# Minibinder design review: an LTD domain-containing protein

The target was an LTD domain-containing protein from Gastropoda.

Target sequence: MMRGEVSAKTTYQRTANGPVSISEANPEGKFILLENNATGGVRKDMNLDGWKLRRVCDNNTKRPYEYIFRNYILKPNKSVKIFARSLASQAGPNDLVYRDADTWGTGAEVATTLLNEKGEEKASHIQKTNYSQ

Starting binder: DLLEILRDFIRKDAPKEKIRAISGTGIRKIIFERPIPSERFPNLYIRTIITINADTGTIEINQTLLYERQ

Predicted complex (target, then binder):
């Protein structure tokens, strides 16, 4: 007979203002995945030059992880993974590497956000985990 | 310690494939169980309940460690 002893509740909330979304923020801190969900038209190329990924674990403002895109265009209906430095060998030719740390971090409360060059939030991926008995 | 086992499972890989594949509208639930290998708990399972609100982009995952009692 089965018996539950401990439980966890994880909530994921994703937002996007525009065609680029954070479709996955790996909970082990291995990579962040962006997708360009644009359809047709010239303005569907997304020039991310000067855009920033920011990731804060456990709402800790002392050490946010930050990555700045340089000269990068995310084509319509394409995606890109930004691997943590320890996983650079897993990055394919169309992927990027975050070279400032071996991890994107982990935690029970993790917020990953995409900011444009003006600092405006264009996408978010918020993870919260609570444990109970 | 059961809490430690649950934390480790959730951190490593629990149900991210299901999370990525979610699209459409409305609210949906997915329920499944997976065995967890353990030297101390030979019949250890995780039951996962995923509640997806595609309209708000919110996903709630409830995971419970279960074991068989003799």
């Amino acid at each position: 007979m089965m018996r539950g002893e401990v439980s966890a509740k994880t909530t994921y909330q994703r937002t996007a203002n525009g065609p680029v979304s954070i479709s996955e923020a790996n909970p082990e801190g291995k990579f962040i995945l962006l997708e360009n969900n644009a359809t047709g038209g010239v303005r569907k190329d997304m020039n991310l030059d000067g855009w920033k990924l920011r990731r804060v674990c456990d709402n800790n403002t002392k050490r946010p992880y930050e990555y700045i895109f340089r000269n990068y265009i995310l084509k319509p209906n394409k995606s890109v993974k930004i691997f943590a430095r320890s996983l650079a060998s897993q990055a394919g030719p169309n992927d990027l590497v975050y070279r400032d740390a071996d991890t994107w971090g982990t935690g029970a409360e993790v917020a990953t956000t995409l900011l444009n060059e003006k600092g405006e939030e264009k996408a978010s991926h918020i993870q919260k985990t609570n444990y109970s008995q | 310690d059961l809490l430690e086992i649950l934390r480790d499972f959730i951190r490593k890989d629990a149900p991210k494939e299901k999370i990525r594949a979610i699209s459409g509208t409305g609210i949906r639930k997915i329920i499944f169980e997976r065995p967890i290998p353990s030297e101390r708990f030979p019949n250890l399972y995780i039951r996962t309940i995923i509640t997806i609100n595609a309209d708000t982009g919110t996903i709630e995952i409830n995971q419970t460690l279960l074991y068989e009692r003799q």

All structures and outcomes were obtained by computation, and none by experiment.

## 1. p.Arg7Asp, p.Gly57Gln, p.Glu68Tyr

All told, this candidate was predicted to bind no differently from the starting design, which remained the reference. In helix 1, Asp7 kept arginine's contact with target Tyr131 and added a hydrogen bond. In strand 3, Gln57 lost glycine's backbone bond to target Arg14, and position 68 shifted from target Met1 to Met2. Gains and losses may have cancelled.

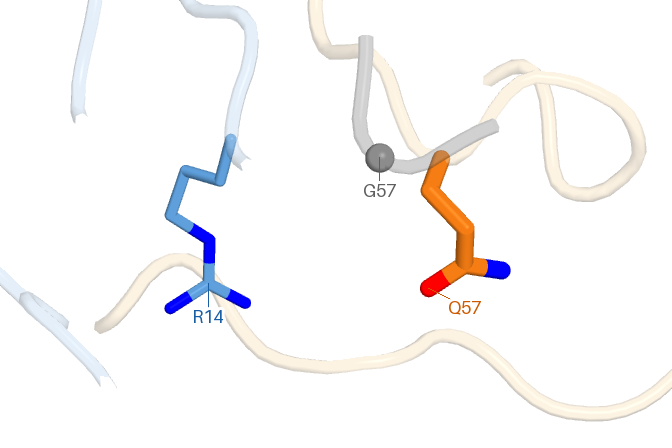
Position 57 with p.Gly57Gln near target Arg14, showing the old residue in gray, the new in orange and the target in blue. In every panel, a dashed line is a polar contact in that particular model; the description keeps to bonds found in a majority of the models.

## 2. p.Ile10His, p.Leu65His, p.Tyr67Trp

Against the target, this candidate was predicted to perform worse than the reference. Ile10 in helix 1 had rested on target Tyr131, while Leu65 and Tyr67 had paired strand 3 with the target backbone between Arg3 and Val6. The new complex could not be modelled reliably, so the cause remained uncertain.

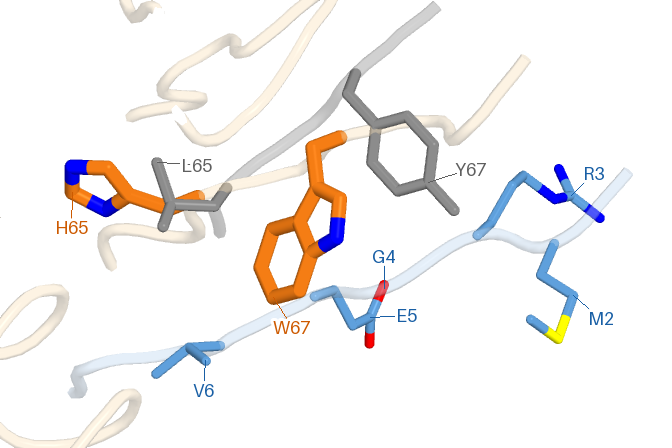
The replacements p.Tyr67Trp and p.Leu65His beside target Met2 through Val6.

## 3. p.Leu6Val, p.Glu68Ala, p.Arg69Glu

These replacements gave a looser predicted binder than the reference. Leu6 in helix 1 had spanned target Val6, Ser7, Ala8 and Tyr131, whereas the shorter valine reached only target Val6. In strand 3, Ala68 hardly reached target Met1, and Glu69 lost arginine's backbone bond to that residue, touching target Met2 instead. Poorer packing and a frayed strand end could both have contributed.

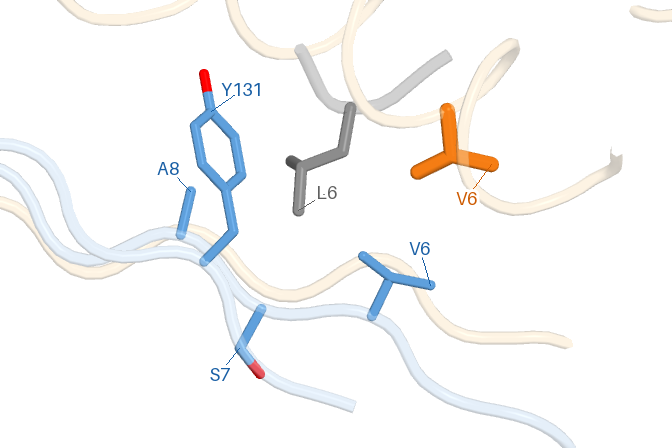
The replacement p.Leu6Val with target Val6, Ser7, Ala8 and Tyr131.

## 4. p.Ile10Val, p.Asn62His

All told, this candidate was predicted to bind more strongly, and it became the reference. Val10 only grazed target Ala8, Thr10, Thr129 and Tyr131, the last of which isoleucine had packed against. In strand 3, His62 lay against target Lys9 as asparagine had, while binder Glu60 lost its salt bridge to that lysine. The contacts did not explain the gain.

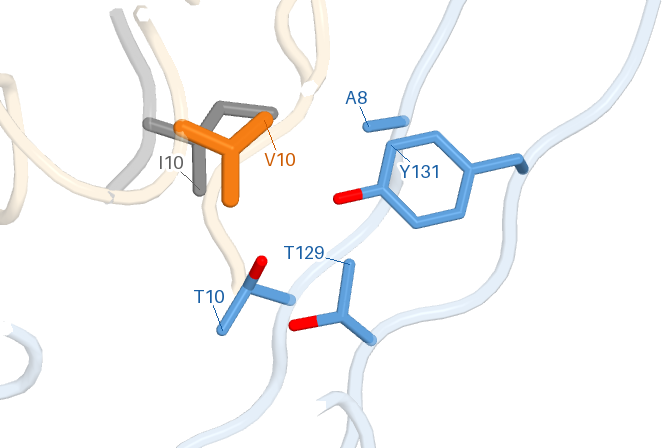
The replacement p.Ile10Val with target Ala8, Thr10, Thr129 and Tyr131.

## 5. p.Leu2Tyr, p.Leu6Gln, p.Lys12Glu, p.Arg69His

Against the target, this candidate fared far worse than the reference in prediction. No dependable binding arrangement emerged. Binder Leu2, Lys12 and Arg69 had made only glancing contacts, with target Val6, Glu28 and Met1 respectively. Losing the well-packed Leu6 to a polar side chain was therefore a plausible cause, though not an isolated one.

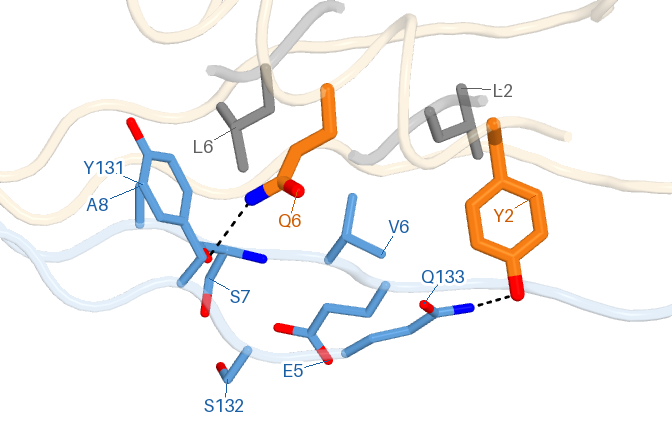
The replacements p.Leu6Gln and p.Leu2Tyr near target Glu5 through Ala8 and Tyr131 through Gln133.

## 6. p.Gln63Gly

This single replacement produced a tighter predicted binder, which became the reference. Gly63 kept glutamine's backbone bond from strand 3 to target Ala8. Elsewhere, binder Val10 met target Thr129, binder Pro15 met target Pro27, and binder Arg11 formed a salt bridge with target Glu28, although binder Arg20 lost its own with target Glu35. Removing the side chain may have let the binder settle more closely.

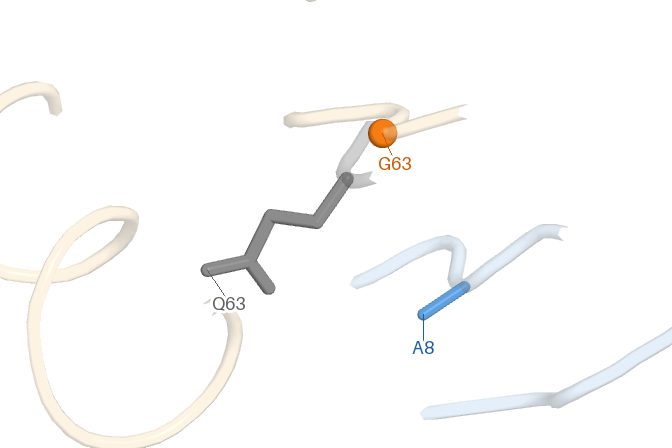
The replacement p.Gln63Gly opposite target Ala8.

## 7. p.Val10Ile, p.Pro15Ala, p.Tyr67Leu

All told, this candidate was expected to bind far more weakly than the reference. Ile10 lost valine's packing on target Thr129 and Tyr131, while Ala15, in a loop, still touched target Pro27. Leu67 gave up tyrosine's packing along target Gly4, Glu5 and Val6, and its backbone bond moved from target Gly4 to Arg3. This suggested that a flat ring suited that stretch better than a branched chain.

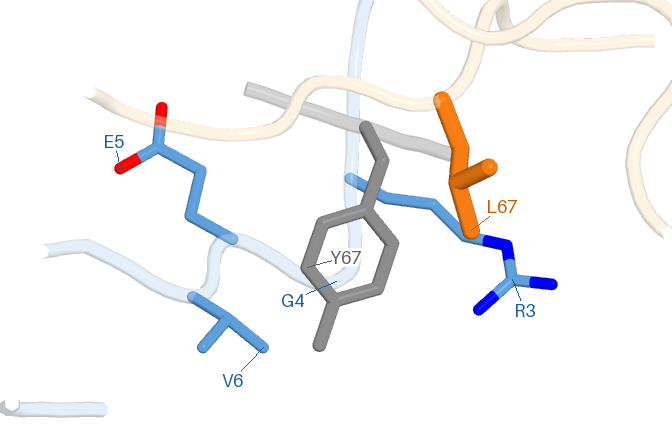
The replacement p.Tyr67Leu beside target Arg3 through Val6.

## 8. p.Arg69Glu

Against the target, this candidate was predicted to perform on par with the reference and was not kept. At the end of strand 3, glutamate retained the backbone bond to target Met2 but lost arginine's packing there. The charge reversal mattered little, suggesting that this position worked mainly through its backbone.

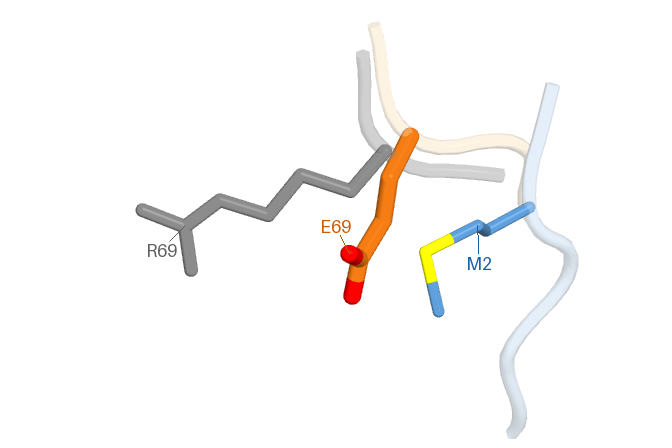
The replacement p.Arg69Glu beside target Met2.

## 9. p.Glu60Arg

The resulting binder was computed to be looser than the reference. In strand 3, Glu60 had lain against target Lys9 and Thr11, whereas arginine only brushed target Thr10 and Thr11. Lost packing probably contributed, perhaps along with a positive charge placed near the target's lysine.

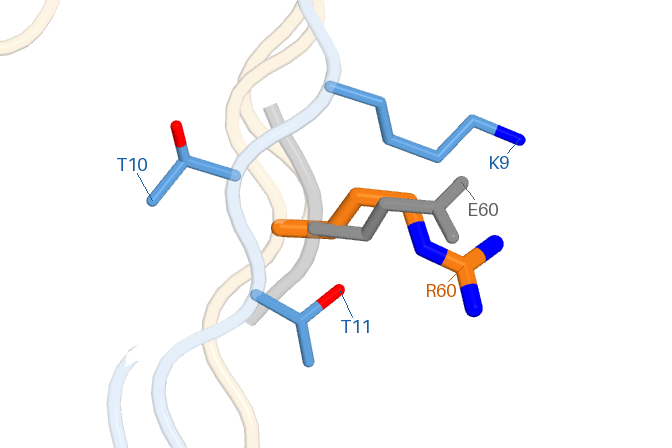
The replacement p.Glu60Arg facing target Lys9, Thr10 and Thr11.

## 10. p.Ala14Tyr, p.Arg69Glu

All told, this candidate was predicted to bind more weakly than the reference. Loop residue Ala14 had skimmed target Tyr12, while tyrosine pressed on target Thr10, and binder Val10 lost target Thr129 and Tyr131. Glu69 traded its backbone bond to target Met2 for a salt bridge with target Arg3. Since p.Arg69Glu alone had been neutral, the bulky tyrosine was the likelier cause.

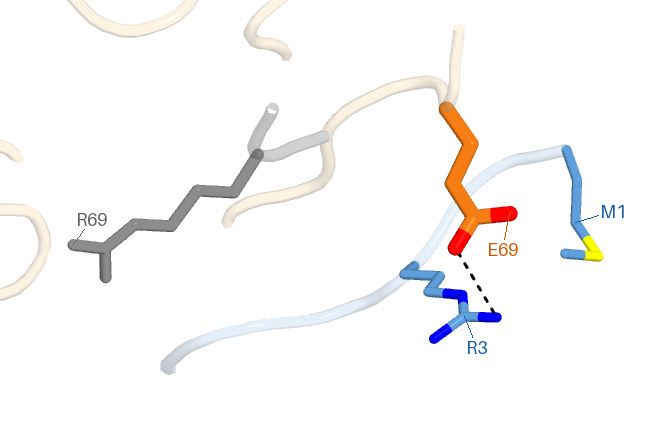
The replacement p.Arg69Glu near target Met1 and Arg3, with the old binder laid onto the new pose.

## 11. p.Leu2Ile, p.Thr58Arg, p.Thr64Ile, p.Arg69Glu

Against the target, this candidate was predicted to outperform the reference, and it took its place. In strand 3, Arg58 packed against target Thr11, where threonine had only skimmed target Tyr12 and Gln13. Ile64 kept threonine's contacts with target Glu5 and Ser7, and Glu69 kept the backbone bond to target Met2. In helix 1, Ile2 touched target Val6 more lightly than leucine had. Better packing along the strand may have helped, but no replacement could be credited individually.

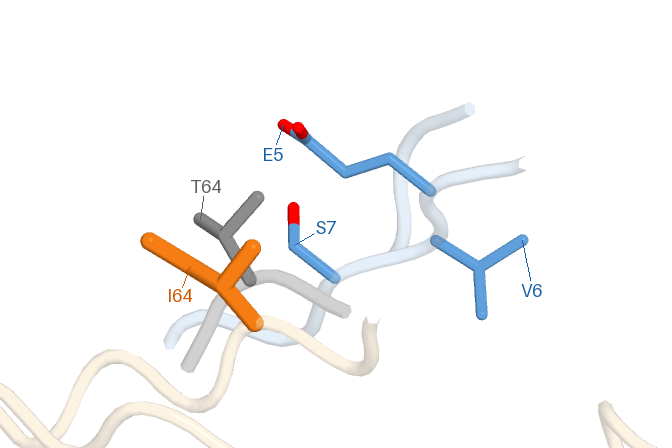
The replacement p.Thr64Ile with target Glu5, Val6 and Ser7.

## 12. p.Leu3Met, p.Leu6Trp, p.Arg11Phe, p.Leu66Tyr

These replacements yielded a far looser predicted binder than the reference. In helix 1, Met3 gained packing on target Val6, but Trp6 lost leucine's contacts with target Val6 and Ser7, and binder Val10 left target Thr129 and Tyr131. Phe11 stayed marginal near target Pro27 and Glu28, and Tyr66 in strand 3 still touched target Glu5. The large tryptophan may have displaced the helix.

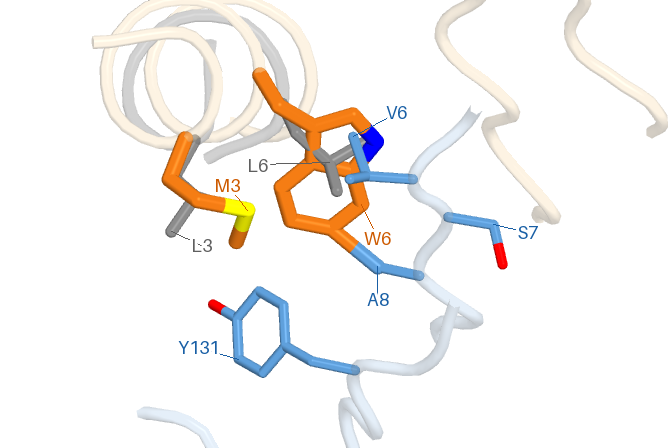
The replacements p.Leu6Trp and p.Leu3Met with target Val6, Ser7, Ala8 and Tyr131.

## 13. p.Arg58Gln, p.His62Lys, p.Tyr67Arg

All told, this candidate was modelled as binding far more weakly than the reference. Along strand 3, Gln58 still touched target Thr11, but Lys62 lost histidine's hydrogen bond to target Ser7 and set a like charge against target Lys9. Arg67 lost tyrosine's backbone bond to target Gly4 and its packing on target Gly4 and Glu5. Binder residues 66 and 68 also lost contacts, suggesting that the strand end had peeled away.

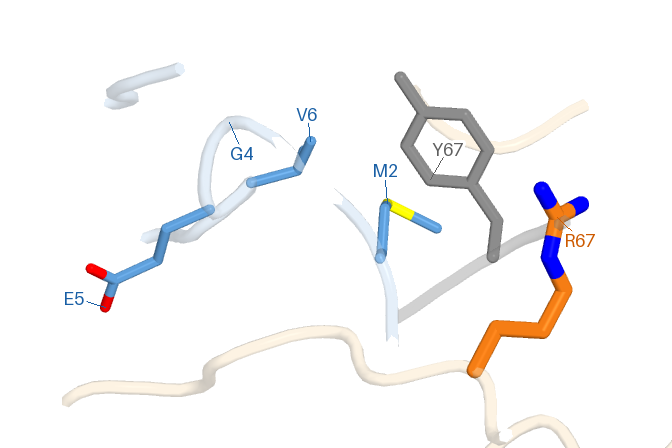
The replacement p.Tyr67Arg near target Met2, Gly4, Glu5 and Val6.

## 14. p.Arg20Lys, p.Glu60Asp, p.Ile61Met

Against the target, this candidate was predicted to do worse than the reference. In strand 3, Asp60 exchanged glutamate's packing on target Lys9 and Thr11 for a hydrogen bond to the threonine. Met61 kept the backbone bond to target Thr10 but lost isoleucine's packing on target Tyr12. In helix 2, Lys20 just reached target Glu24, where arginine had held no stable contact. The lost packing probably outweighed these additions.

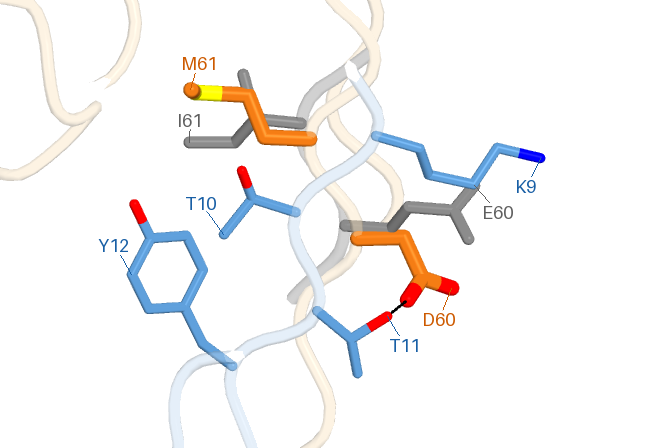
The replacements p.Ile61Met and p.Glu60Asp facing target Lys9 through Tyr12.

## 15. p.Leu6Gln, p.Leu66Asp

This pair gave a looser predicted binder than the reference. Gln6 formed hydrogen bonds to the backbone of target Ser7 and Ser132 but lost leucine's contact with target Ala8. Asp66 put a negative charge beside target Glu5, which leucine had packed against. Either repulsion or polarity in a largely hydrophobic patch could have been responsible.

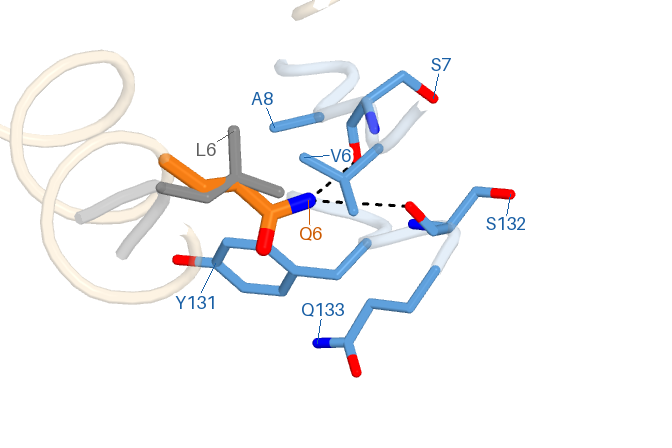
The replacement p.Leu6Gln with target Val6 through Ala8 and Tyr131 through Gln133.

## 16. p.Leu3Arg

All told, this candidate was predicted to bind more weakly than the reference. Leu3 in helix 1 had only grazed target Val6, and arginine made no lasting contact. Binder Leu6 also lost target Ala8, so Leu3 may have helped to seat the helix.

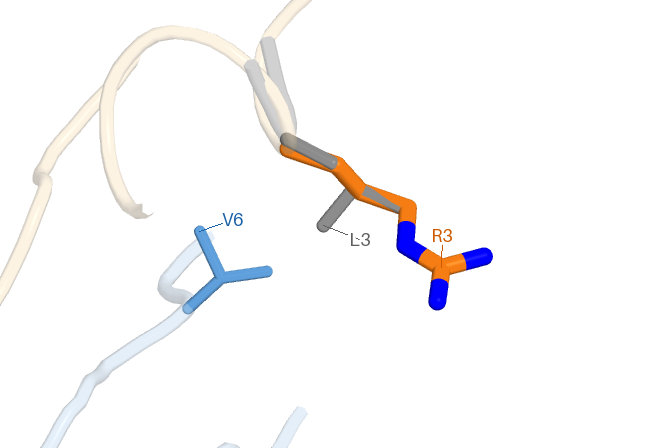
The replacement p.Leu3Arg near target Val6.

## 17. p.Phe9Ile, p.Ala54Lys, p.Leu66Arg

Against the target, this candidate was predicted to perform better, and it became the reference. Arg66 kept leucine's packing on target Glu5 and added a salt bridge. Position 9 in helix 1 and position 54 in a loop had no stable target contact before or after, and binder Val10 lost target Thr129 and Tyr131. Charge complementarity was the most direct explanation, though the other replacements could have acted through the fold.

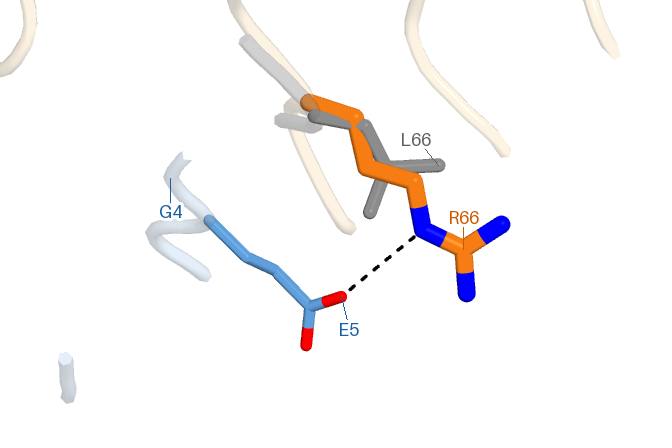
The replacement p.Leu66Arg beside target Gly4 and Glu5.

## The final design

Candidate 17 was the best overall, with a confidently modelled interface and far better predicted binding than the start. It combined the replacements of candidates 4, 6, 11 and 17.

Final binder: DILEILRDIVRKDAPKEKIRAISGTGIRKIIFERPIPSERFPNLYIRTIITINKDTGRIEIHGILRYEEQ

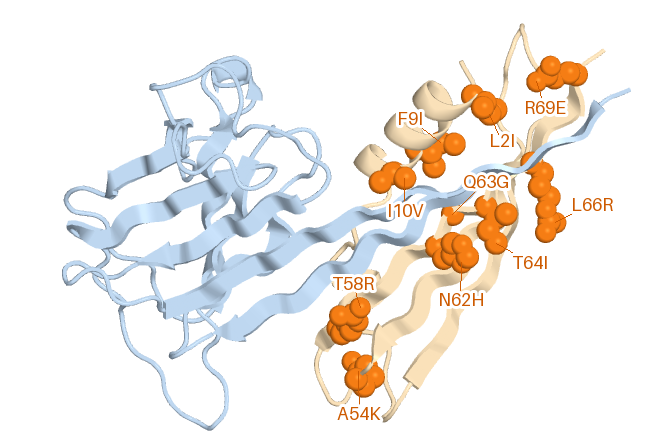
The final complex, with the target pale blue, the binder pale orange and side chains that differ from the start as orange spheres.

## What the predictions favored

The predictions favored an extended strand pairing, with binder residues 59, 61, 63, 65, 67 and 69 bonded to the target backbone from Tyr12 back to Met2. Along that strand they preferred glutamate at 60, isoleucine at 61 against target Tyr12, glycine over glutamine at 63, and tyrosine at 67 over target Gly4 and Glu5. Arginine at 66 complemented target Glu5, while position 69 accepted either charge. In helix 1, they favored leucine at 6, across target Val6, Ser7, Ala8 and Tyr131, with leucine at 3 in support.

Every candidate that replaced binder Leu6 or Tyr67 fared worse, although each carried other replacements too. The clearest things to avoid were arginine at binder positions 3 and 60, each unfavorable alone. Weaker evidence argued against a bulky residue at 14, lysine at 62 and an acid at 66.